The starting design is a nanobody that sits against a mostly helical, largely nonpolar patch on its target, a BON domain-containing protein from Actinomycetes. All structures and outcomes here are computed; none is measured.

Target sequence, possibly a single domain: MRAGTFELVVSTVLSPALVAAFDGFTVSRIDSGRTYLVGWVDDQARLNGLLELMADLTIELVSVNRIPDVSMSD

Starting design: QVQLQESGGGLVQPGGSLRLSCAASGFTLSTGIASWVRQAPGEGREWVSSIFFKIDSSYYADSVKGRFTIARDNVKNTLYLLMDSLKSDDTAVYYCAKGDDLNSDLNDPDYWGQGTQVTVSS

Modelled complex:
Amino acid sequence: MRAGTFELVVSTVLSPALVAAFDGFTVSRIDSGRTYLVGWVDDQARLNGLLELMADLTIELVSVNRIPDVSMSD
Amino acid sequence: QVQLQESGGGLVQPGGSLRLSCAASGFTLSTGIASWVRQAPGEGREWVSSIFFKIDSSYYADSVKGRFTIARDNVKNTLYLLMDSLKSDDTAVYYCAKGDDLNSDLNDPDYWGQGTQVTVSS
């Protein structure tokens, strides 16, 4: 997997402590009881680690999406 | 009967160090989340650090990363905050808090201590 910017959507409003557990991610918005996190993922191992983290903390994942790198064209 | 009791605060010069303690009784520090939260006069509560017991992982607010360390002693059932390189901006009442829900609101934790004053002044 190539590195890139990802959006993680989880089905709960995360406390500051839980947000901090997602190192390298920031909250882009909170909407309808969901938290939208955006951050850089270096490789597949990091992504797998994030999935394991969510399972360990009993955080329900809604979606994982790569955000296109359109700003790099310049 | 559940209690959290903070101690170890005091007056310290900038650049100094301090260790805060939070003794827990009526429950064990083995599940959920334990946190340090601080409040300066006239300010809202600011999350400082948490330890997530299930994954044995600790996290810090950006303002304290590299300077503060959260730790626990399971034998003494005590949470610690080791504070180094203290700044005037760290002056606050420090509270420990315990939540059994991993997503507990820091403004409404399940258990809350009385606080210990830390004052950093020249």

Numbering is sequential along each chain, not by an antibody scheme, and residues are the binder's unless marked as the target's. Framework Trp47 lies against target Pro16, Ala17 and Ala20. In CDR2, Phe52 covers target Ala17, Leu18 and Leu57, with Lys54, Ile55 and Tyr59 adding contacts. CDR3 contributes Leu102, Asn103 and Leu106. Each candidate is made from the template, the best design so far, and compared with it.

## Candidate 1

Problem: Ser58 has no steady target contact, and Leu102 rests on target Leu57. What happens with alanine in place of Ser58 and tyrosine in place of Leu102?

Solution: The candidate ranks higher and becomes the template. Ala58 makes no steady contact and Tyr102 still meets target Leu57, so the contacts do not explain the gain.

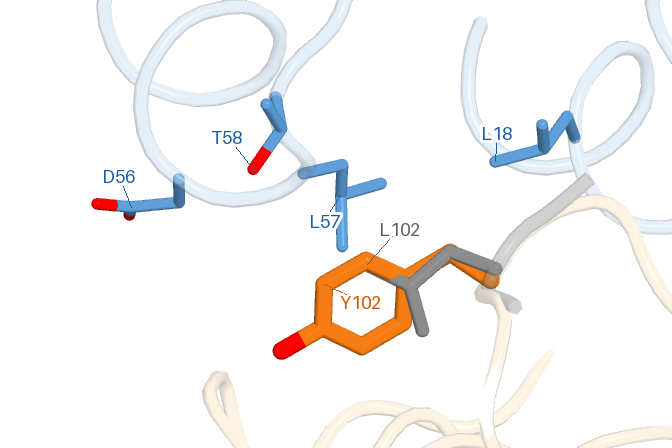
Tyrosine (orange) in place of Leu102 (gray), with target Leu18, Asp56, Leu57 and Thr58 (blue). Dashes in these pictures mark polar contacts in a single prediction; the text follows the consensus of the predictions, so the two can differ.

## Candidate 2

Problem: Ile55 touches target Asp56 and Leu57, and Tyr102 shares the latter. What about methionine in place of Ile55 and tryptophan in place of Tyr102?

Solution: This pair comes out far behind in the prediction. The binder cannot be placed reliably, leaving its new contacts unknown.

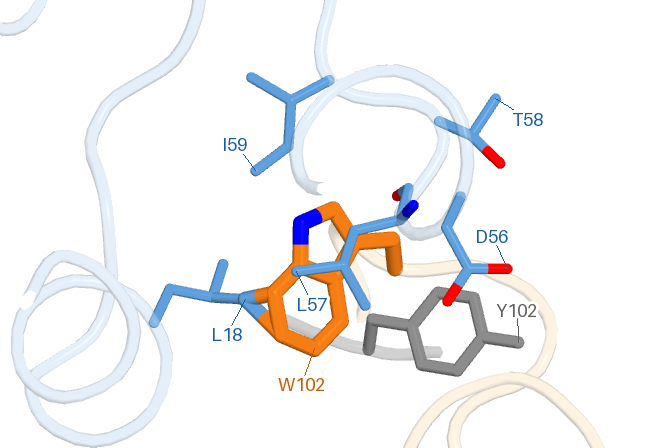
Tryptophan in place of Tyr102, with target Leu18 and Asp56 through Ile59.

## Candidate 3

Problem: Ile33 in CDR1 grazes target Ala17, Lys54 meets target Asp56, and Tyr102 meets target Leu57. How do glutamine in place of Ile33, arginine in place of Lys54 and isoleucine in place of Tyr102 fare?

Solution: They rank far lower. With three mutations and an uncertain structure, no single cause can be identified.

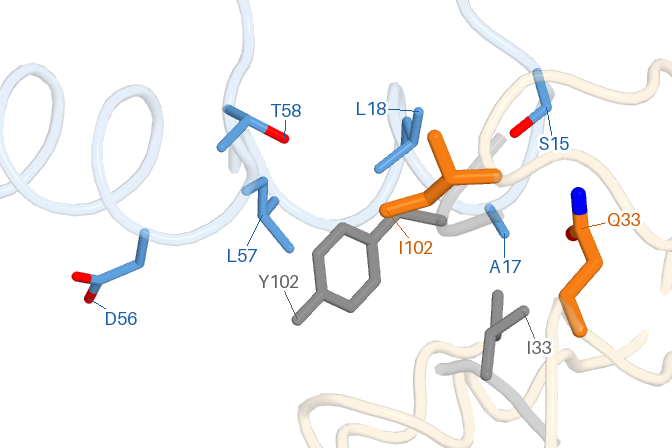
Isoleucine in place of Tyr102 and glutamine in place of Ile33, with target Ala17, Leu18 and Leu57.

## Candidate 4

Problem: Tyr102 lies against target Leu57. What does tryptophan in place of Tyr102 do alone?

Solution: The design ranks far lower, with no dependable binding geometry. The double ring may be too bulky here, which could also account for candidate 2.

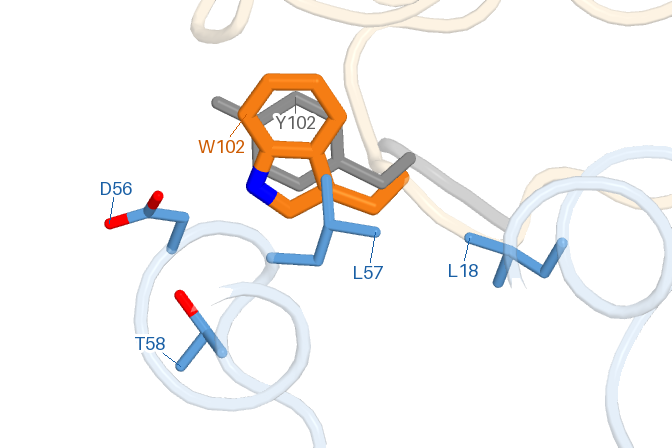
Tryptophan in place of Tyr102, with target Leu18, Asp56, Leu57 and Thr58.

## Candidate 5

Problem: Ile55 contacts target Asp56 and Leu57, while Asp105 in CDR3 brushes target Ser15 and Ala17. What follows from methionine in place of Ile55 and asparagine in place of Asp105?

Solution: In the prediction, the candidate comes out behind. Met55 keeps both partners, while Asn105 has no steady one. Methionine's flexibility or the loss of aspartate's charge could be responsible.

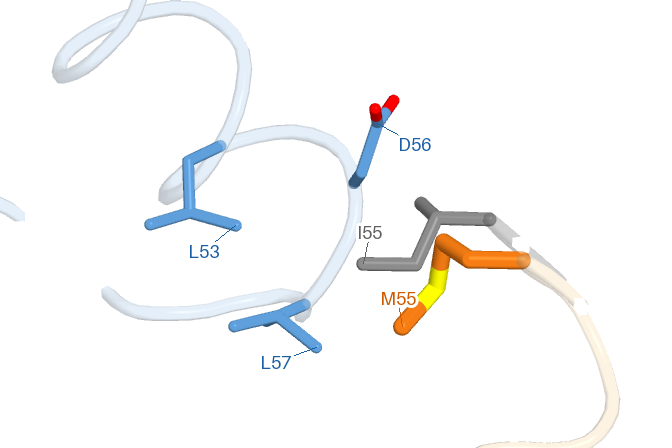
Methionine in place of Ile55, with target Leu53, Asp56 and Leu57.

## Candidate 6

Problem: Starting from those same contacts, what about leucine in place of Ile55 and serine in place of Asp105?

Solution: The pair ranks lower, and its placement is uncertain. Leucine matches isoleucine in size but branches differently, so shape may matter, though the serine could equally be responsible.

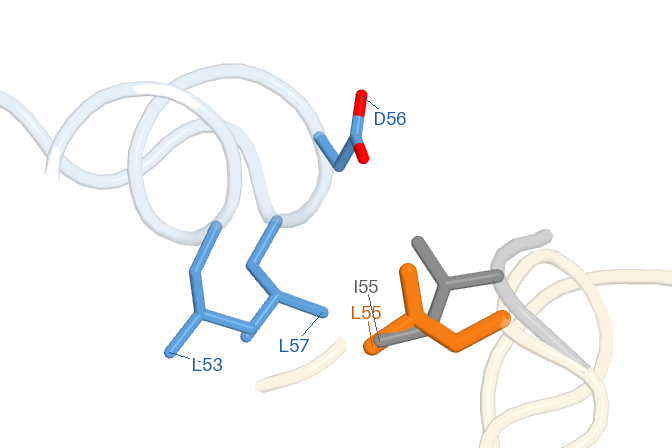
Leucine in place of Ile55, with target Leu53, Asp56 and Leu57.

## Candidate 7

Problem: Tyr102 offers an aromatic ring to target Leu57. How does valine in place of Tyr102 compare?

Solution: Valine ranks lower. No trustworthy structure emerges, but this short side chain may struggle to reach the target leucine.

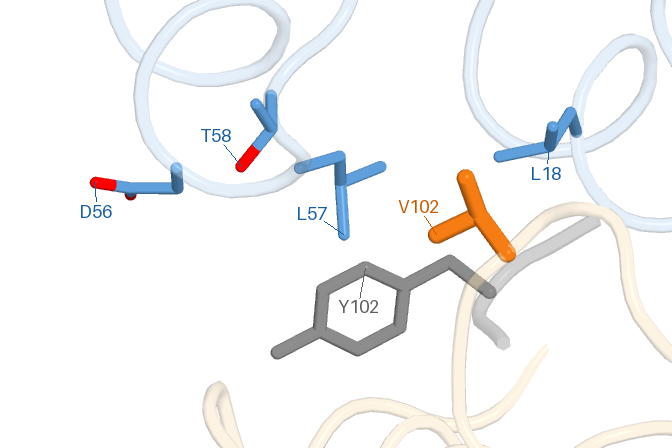
Valine in place of Tyr102, with target Leu18, Asp56, Leu57 and Thr58.

## Candidate 8

Problem: Ile33 only skims target Ala17. What is the effect of proline in place of Ile33?

Solution: The mutant comes out far behind in the prediction and has no reliable placement. Proline restricts the backbone and removes an amide hydrogen, so it may distort CDR1.

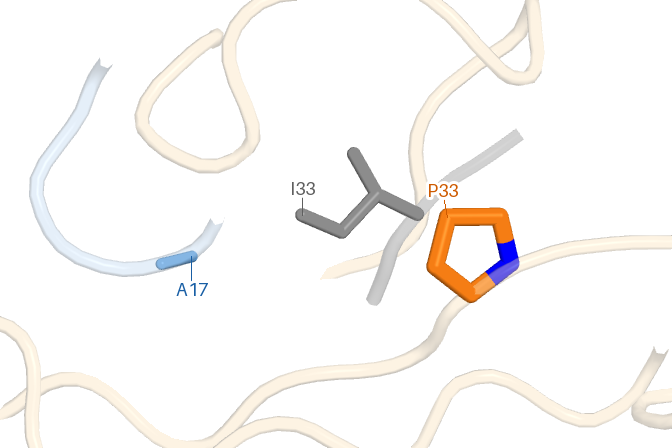
Proline in place of Ile33, with target Ala17.

## Candidate 9

Problem: Phe52 covers target Ala17, Leu18 and Leu57, and Asp105 grazes target Ser15 and Ala17. What happens with tyrosine in place of Phe52 and phenylalanine in place of Asp105?

Solution: The candidate ranks far lower, its contacts unresolved. Burying a hydroxyl among nonpolar side chains could be costly, as could a large hydrophobic ring at 105.

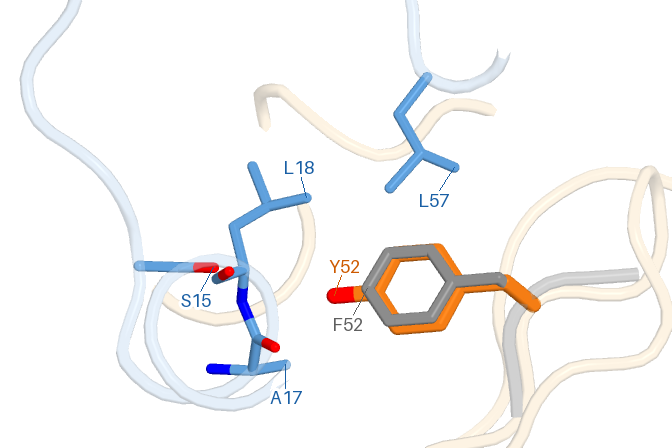
Tyrosine in place of Phe52, overlaid on the template's pose, with target Ser15, Ala17, Leu18 and Leu57.

## Candidate 10

Problem: Phe52 and Tyr102 share target Leu57, and Asp105 lies near target Ser15. What about tyrosine in place of Phe52, asparagine in place of Tyr102 and isoleucine in place of Asp105?

Solution: Together they come out far behind in the prediction, without a credible binding mode. More polarity around target Leu57 is one possible cause among several.

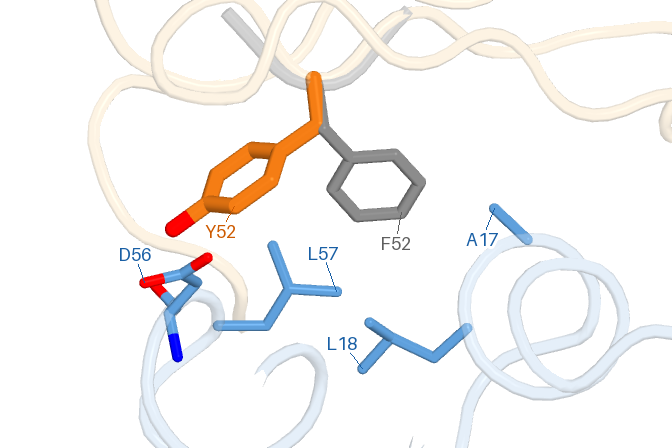
Tyrosine in place of Phe52, overlaid on the template's pose, with target Ala17, Leu18, Asp56 and Leu57.

## Candidate 11

Problem: Asp105 lightly contacts target Ser15 and Ala17. What does isoleucine in place of Asp105 do alone?

Solution: It ranks lower. Ile105 finds no steady partner, although Tyr102 gains contact with target Leu18. This edge of the interface may prefer a polar side chain.

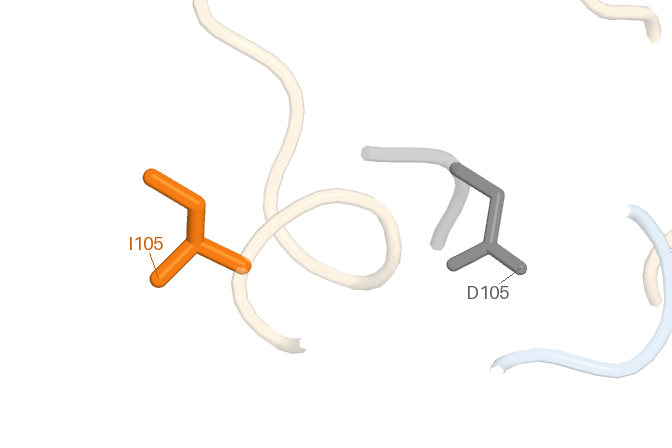
Isoleucine in place of Asp105, with the template overlaid on the new pose and no target residue close enough to draw.

## Candidate 12

Problem: Ala58 in CDR2 and Asp101 and Pro109 in CDR3 lack steady target contacts. How do threonine in place of Ala58, serine in place of Asp101 and alanine in place of Pro109 fare?

Solution: The candidate ranks about level, and the template stays. The new residues also make no lasting contact, which may explain the tolerance.

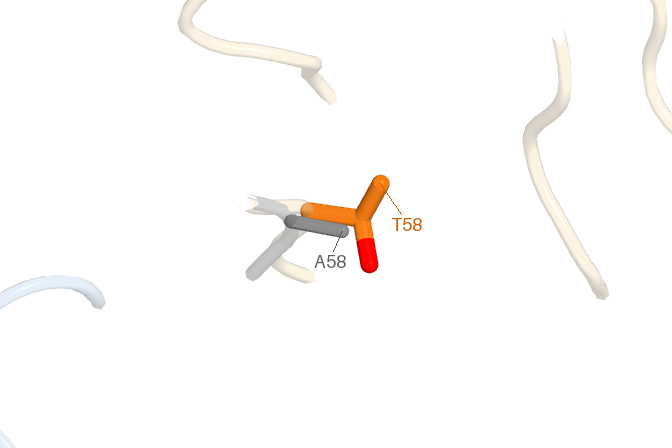
Threonine in place of Ala58, with no target residue close enough to draw.

## Candidate 13

Problem: Phe52 sits against target Ala17, Leu18 and Leu57. What follows from threonine in place of Phe52?

Solution: Threonine comes out far behind in the prediction. The complex is uncertain, but a small polar side chain probably cannot cover this nonpolar patch as the ring does.

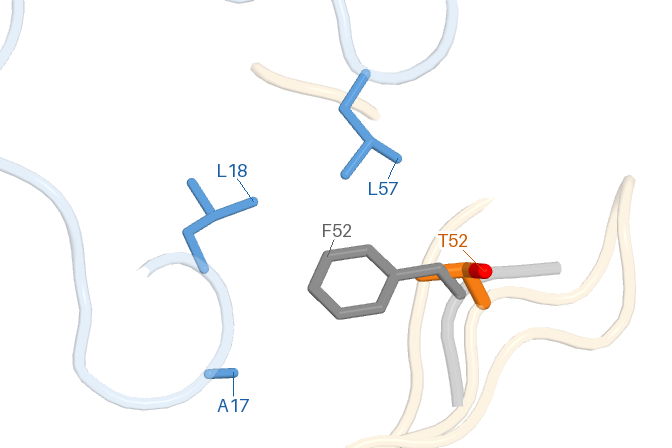
Threonine in place of Phe52, overlaid on the template's pose, with target Ala17, Leu18 and Leu57.

## Candidate 14

Problem: Ile55 meets target Asp56 and Leu57, and Tyr59 meets target Ala20 and Ala21. What about asparagine in place of Ile55 and phenylalanine in place of Tyr59?

Solution: This design ranks far lower and cannot be positioned with confidence. Losing nonpolar packing at 55 is a plausible cause, but neither mutation is tested alone.

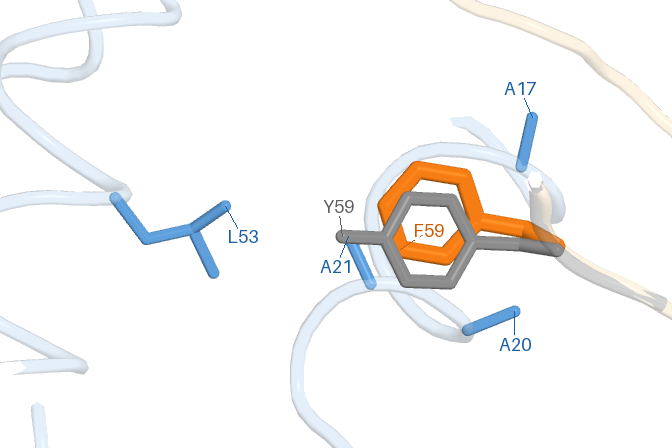
Phenylalanine in place of Tyr59, overlaid on the template's pose, with target Ala17, Ala20, Ala21 and Leu53.

## Candidate 15

Problem: Asp105 brushes target Ser15 and Ala17. How does glutamine in place of Asp105 compare?

Solution: The two come out about even, so the template keeps aspartate. Gln105 grazes target Val13 and Ser15. Taken with candidate 11, this suggests that polarity matters more here than charge.

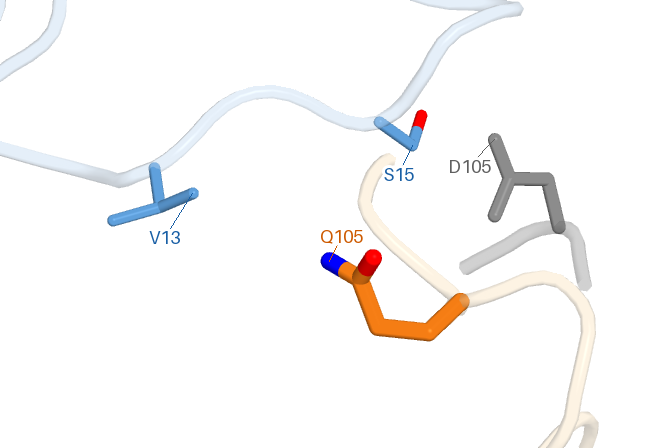
Glutamine in place of Asp105, with target Val13 and Ser15 and the template overlaid on the new pose.

## Candidate 16

Problem: Tyr59 rests on target Ala20 and Ala21. What is the effect of valine in place of Tyr59?

Solution: Valine comes out ahead in the prediction and joins the template. Val59 keeps both partners and adds target Ala17. A compact, branched side chain may fit more closely against this alanine-rich helix face.

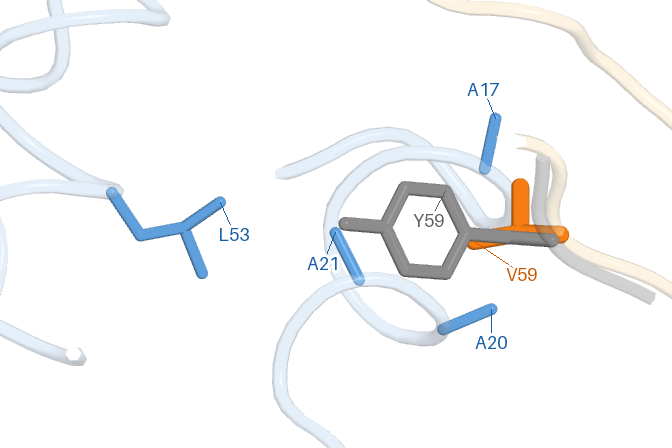
Valine in place of Tyr59, with target Ala17, Ala20, Ala21 and Leu53.

## Candidate 17

Problem: In this template, Asn103 hydrogen-bonds to target Thr12 and Ser15 and the backbone of target Val13 and Ser15, and touches target Leu18. Ser104 skims target Ser15, and Leu106 meets target Pro16. What happens with leucine in place of Asn103, glutamine in place of Ser104 and tyrosine in place of Leu106?

Solution: The candidate ranks lower. Leu103 only grazes target Thr12, Leu18, Thr58 and Ile59, Gln104 has no steady partner, and Tyr106 keeps target Pro16. The lost hydrogen bonds are a likely cause, though not isolated.

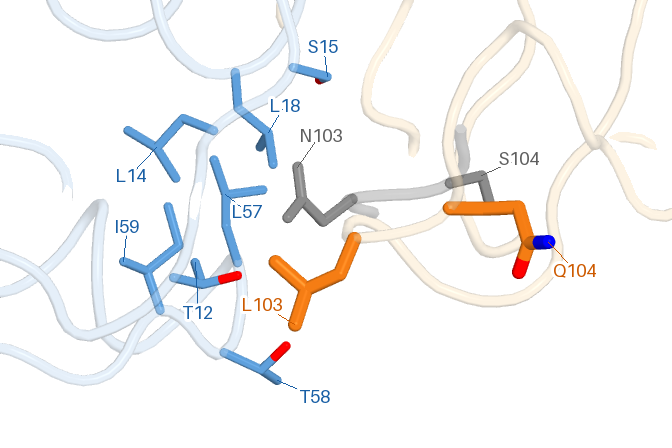
Leucine in place of Asn103 and glutamine in place of Ser104, with target Thr12, Ser15, Leu18 and neighbours.

## Candidate 18

Problem: Lys54 touches target Asp56, Tyr102 touches target Leu57, and Asn103 hydrogen-bonds to the target loop. How do arginine in place of Lys54 and phenylalanine in place of both Tyr102 and Asn103 fare?

Solution: They rank far lower, with no reliable structure. Phenylalanine cannot form asparagine's side-chain hydrogen bonds, which may contribute.

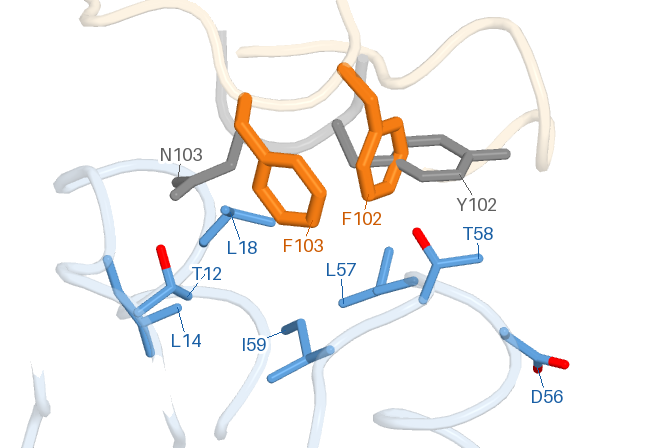
Phenylalanine in place of both Asn103 and Tyr102, with target Thr12, Leu14, Leu18, Leu57 and neighbours.

## Candidate 19

Problem: Ser57 in CDR2 has no steady contact, Tyr102 meets target Leu57, and Ser104 brushes target Ser15. What about lysine in place of Ser57, leucine in place of Tyr102 and alanine in place of Ser104?

Solution: The candidate ranks higher and becomes the template. Lys57 lies against target Ala21 and forms a salt bridge with target Asp23. Leu102 keeps target Leu57, while Ala104 has no steady partner. The new charge pair may explain the gain, but the three mutations are not separated.

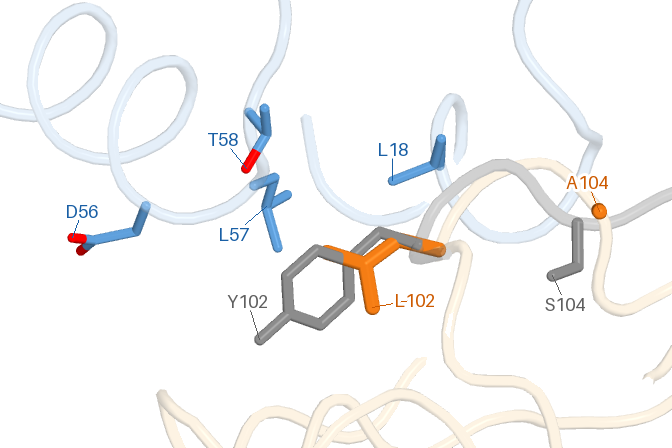
Leucine in place of Tyr102 and alanine in place of Ser104, with target Leu18, Asp56, Leu57 and Thr58.

## The final design

Candidate 19 is the best overall: QVQLQESGGGLVQPGGSLRLSCAASGFTLSTGIASWVRQAPGEGREWVSSIFFKIDKAVYADSVKGRFTIARDNVKNTLYLLMDSLKSDDTAVYYCAKGDDLNADLNDPDYWGQGTQVTVSS

It carries Lys57, Ala58, Val59 and Ala104, with position 102 back to leucine. It ranks far higher than the starting design, and its interface is predicted with moderate confidence.

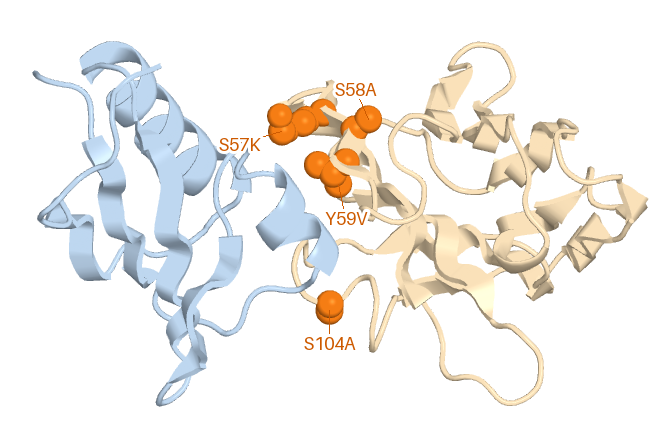
The final complex, with the target pale blue, the binder pale orange and side chains that differ from the start as orange spheres.

## What this target wants

The predictions favor a nonpolar core: Trp47 and a compact Val59 on the target's alanine-rich helix, Phe52 across target Ala17, Leu18 and Leu57, and Ile55 against target Asp56 and Leu57. Trp47 is never varied, and Ile55 only alongside other mutations, so their preferences are less certain. Position 102 accepts leucine or tyrosine against target Leu57.

Around that core, they favor polar residues: Asn103 hydrogen-bonding to target Val13 and Ser15, aspartate or glutamine at 105, and probably Lys57 paired with target Asp23.

Single mutations argue against proline at 33, threonine at 52, tryptophan or valine at 102, and isoleucine at 105. Combined mutations also caution, less firmly, against tyrosine at 52, replacing Ile55, and hydrophobic side chains at 103.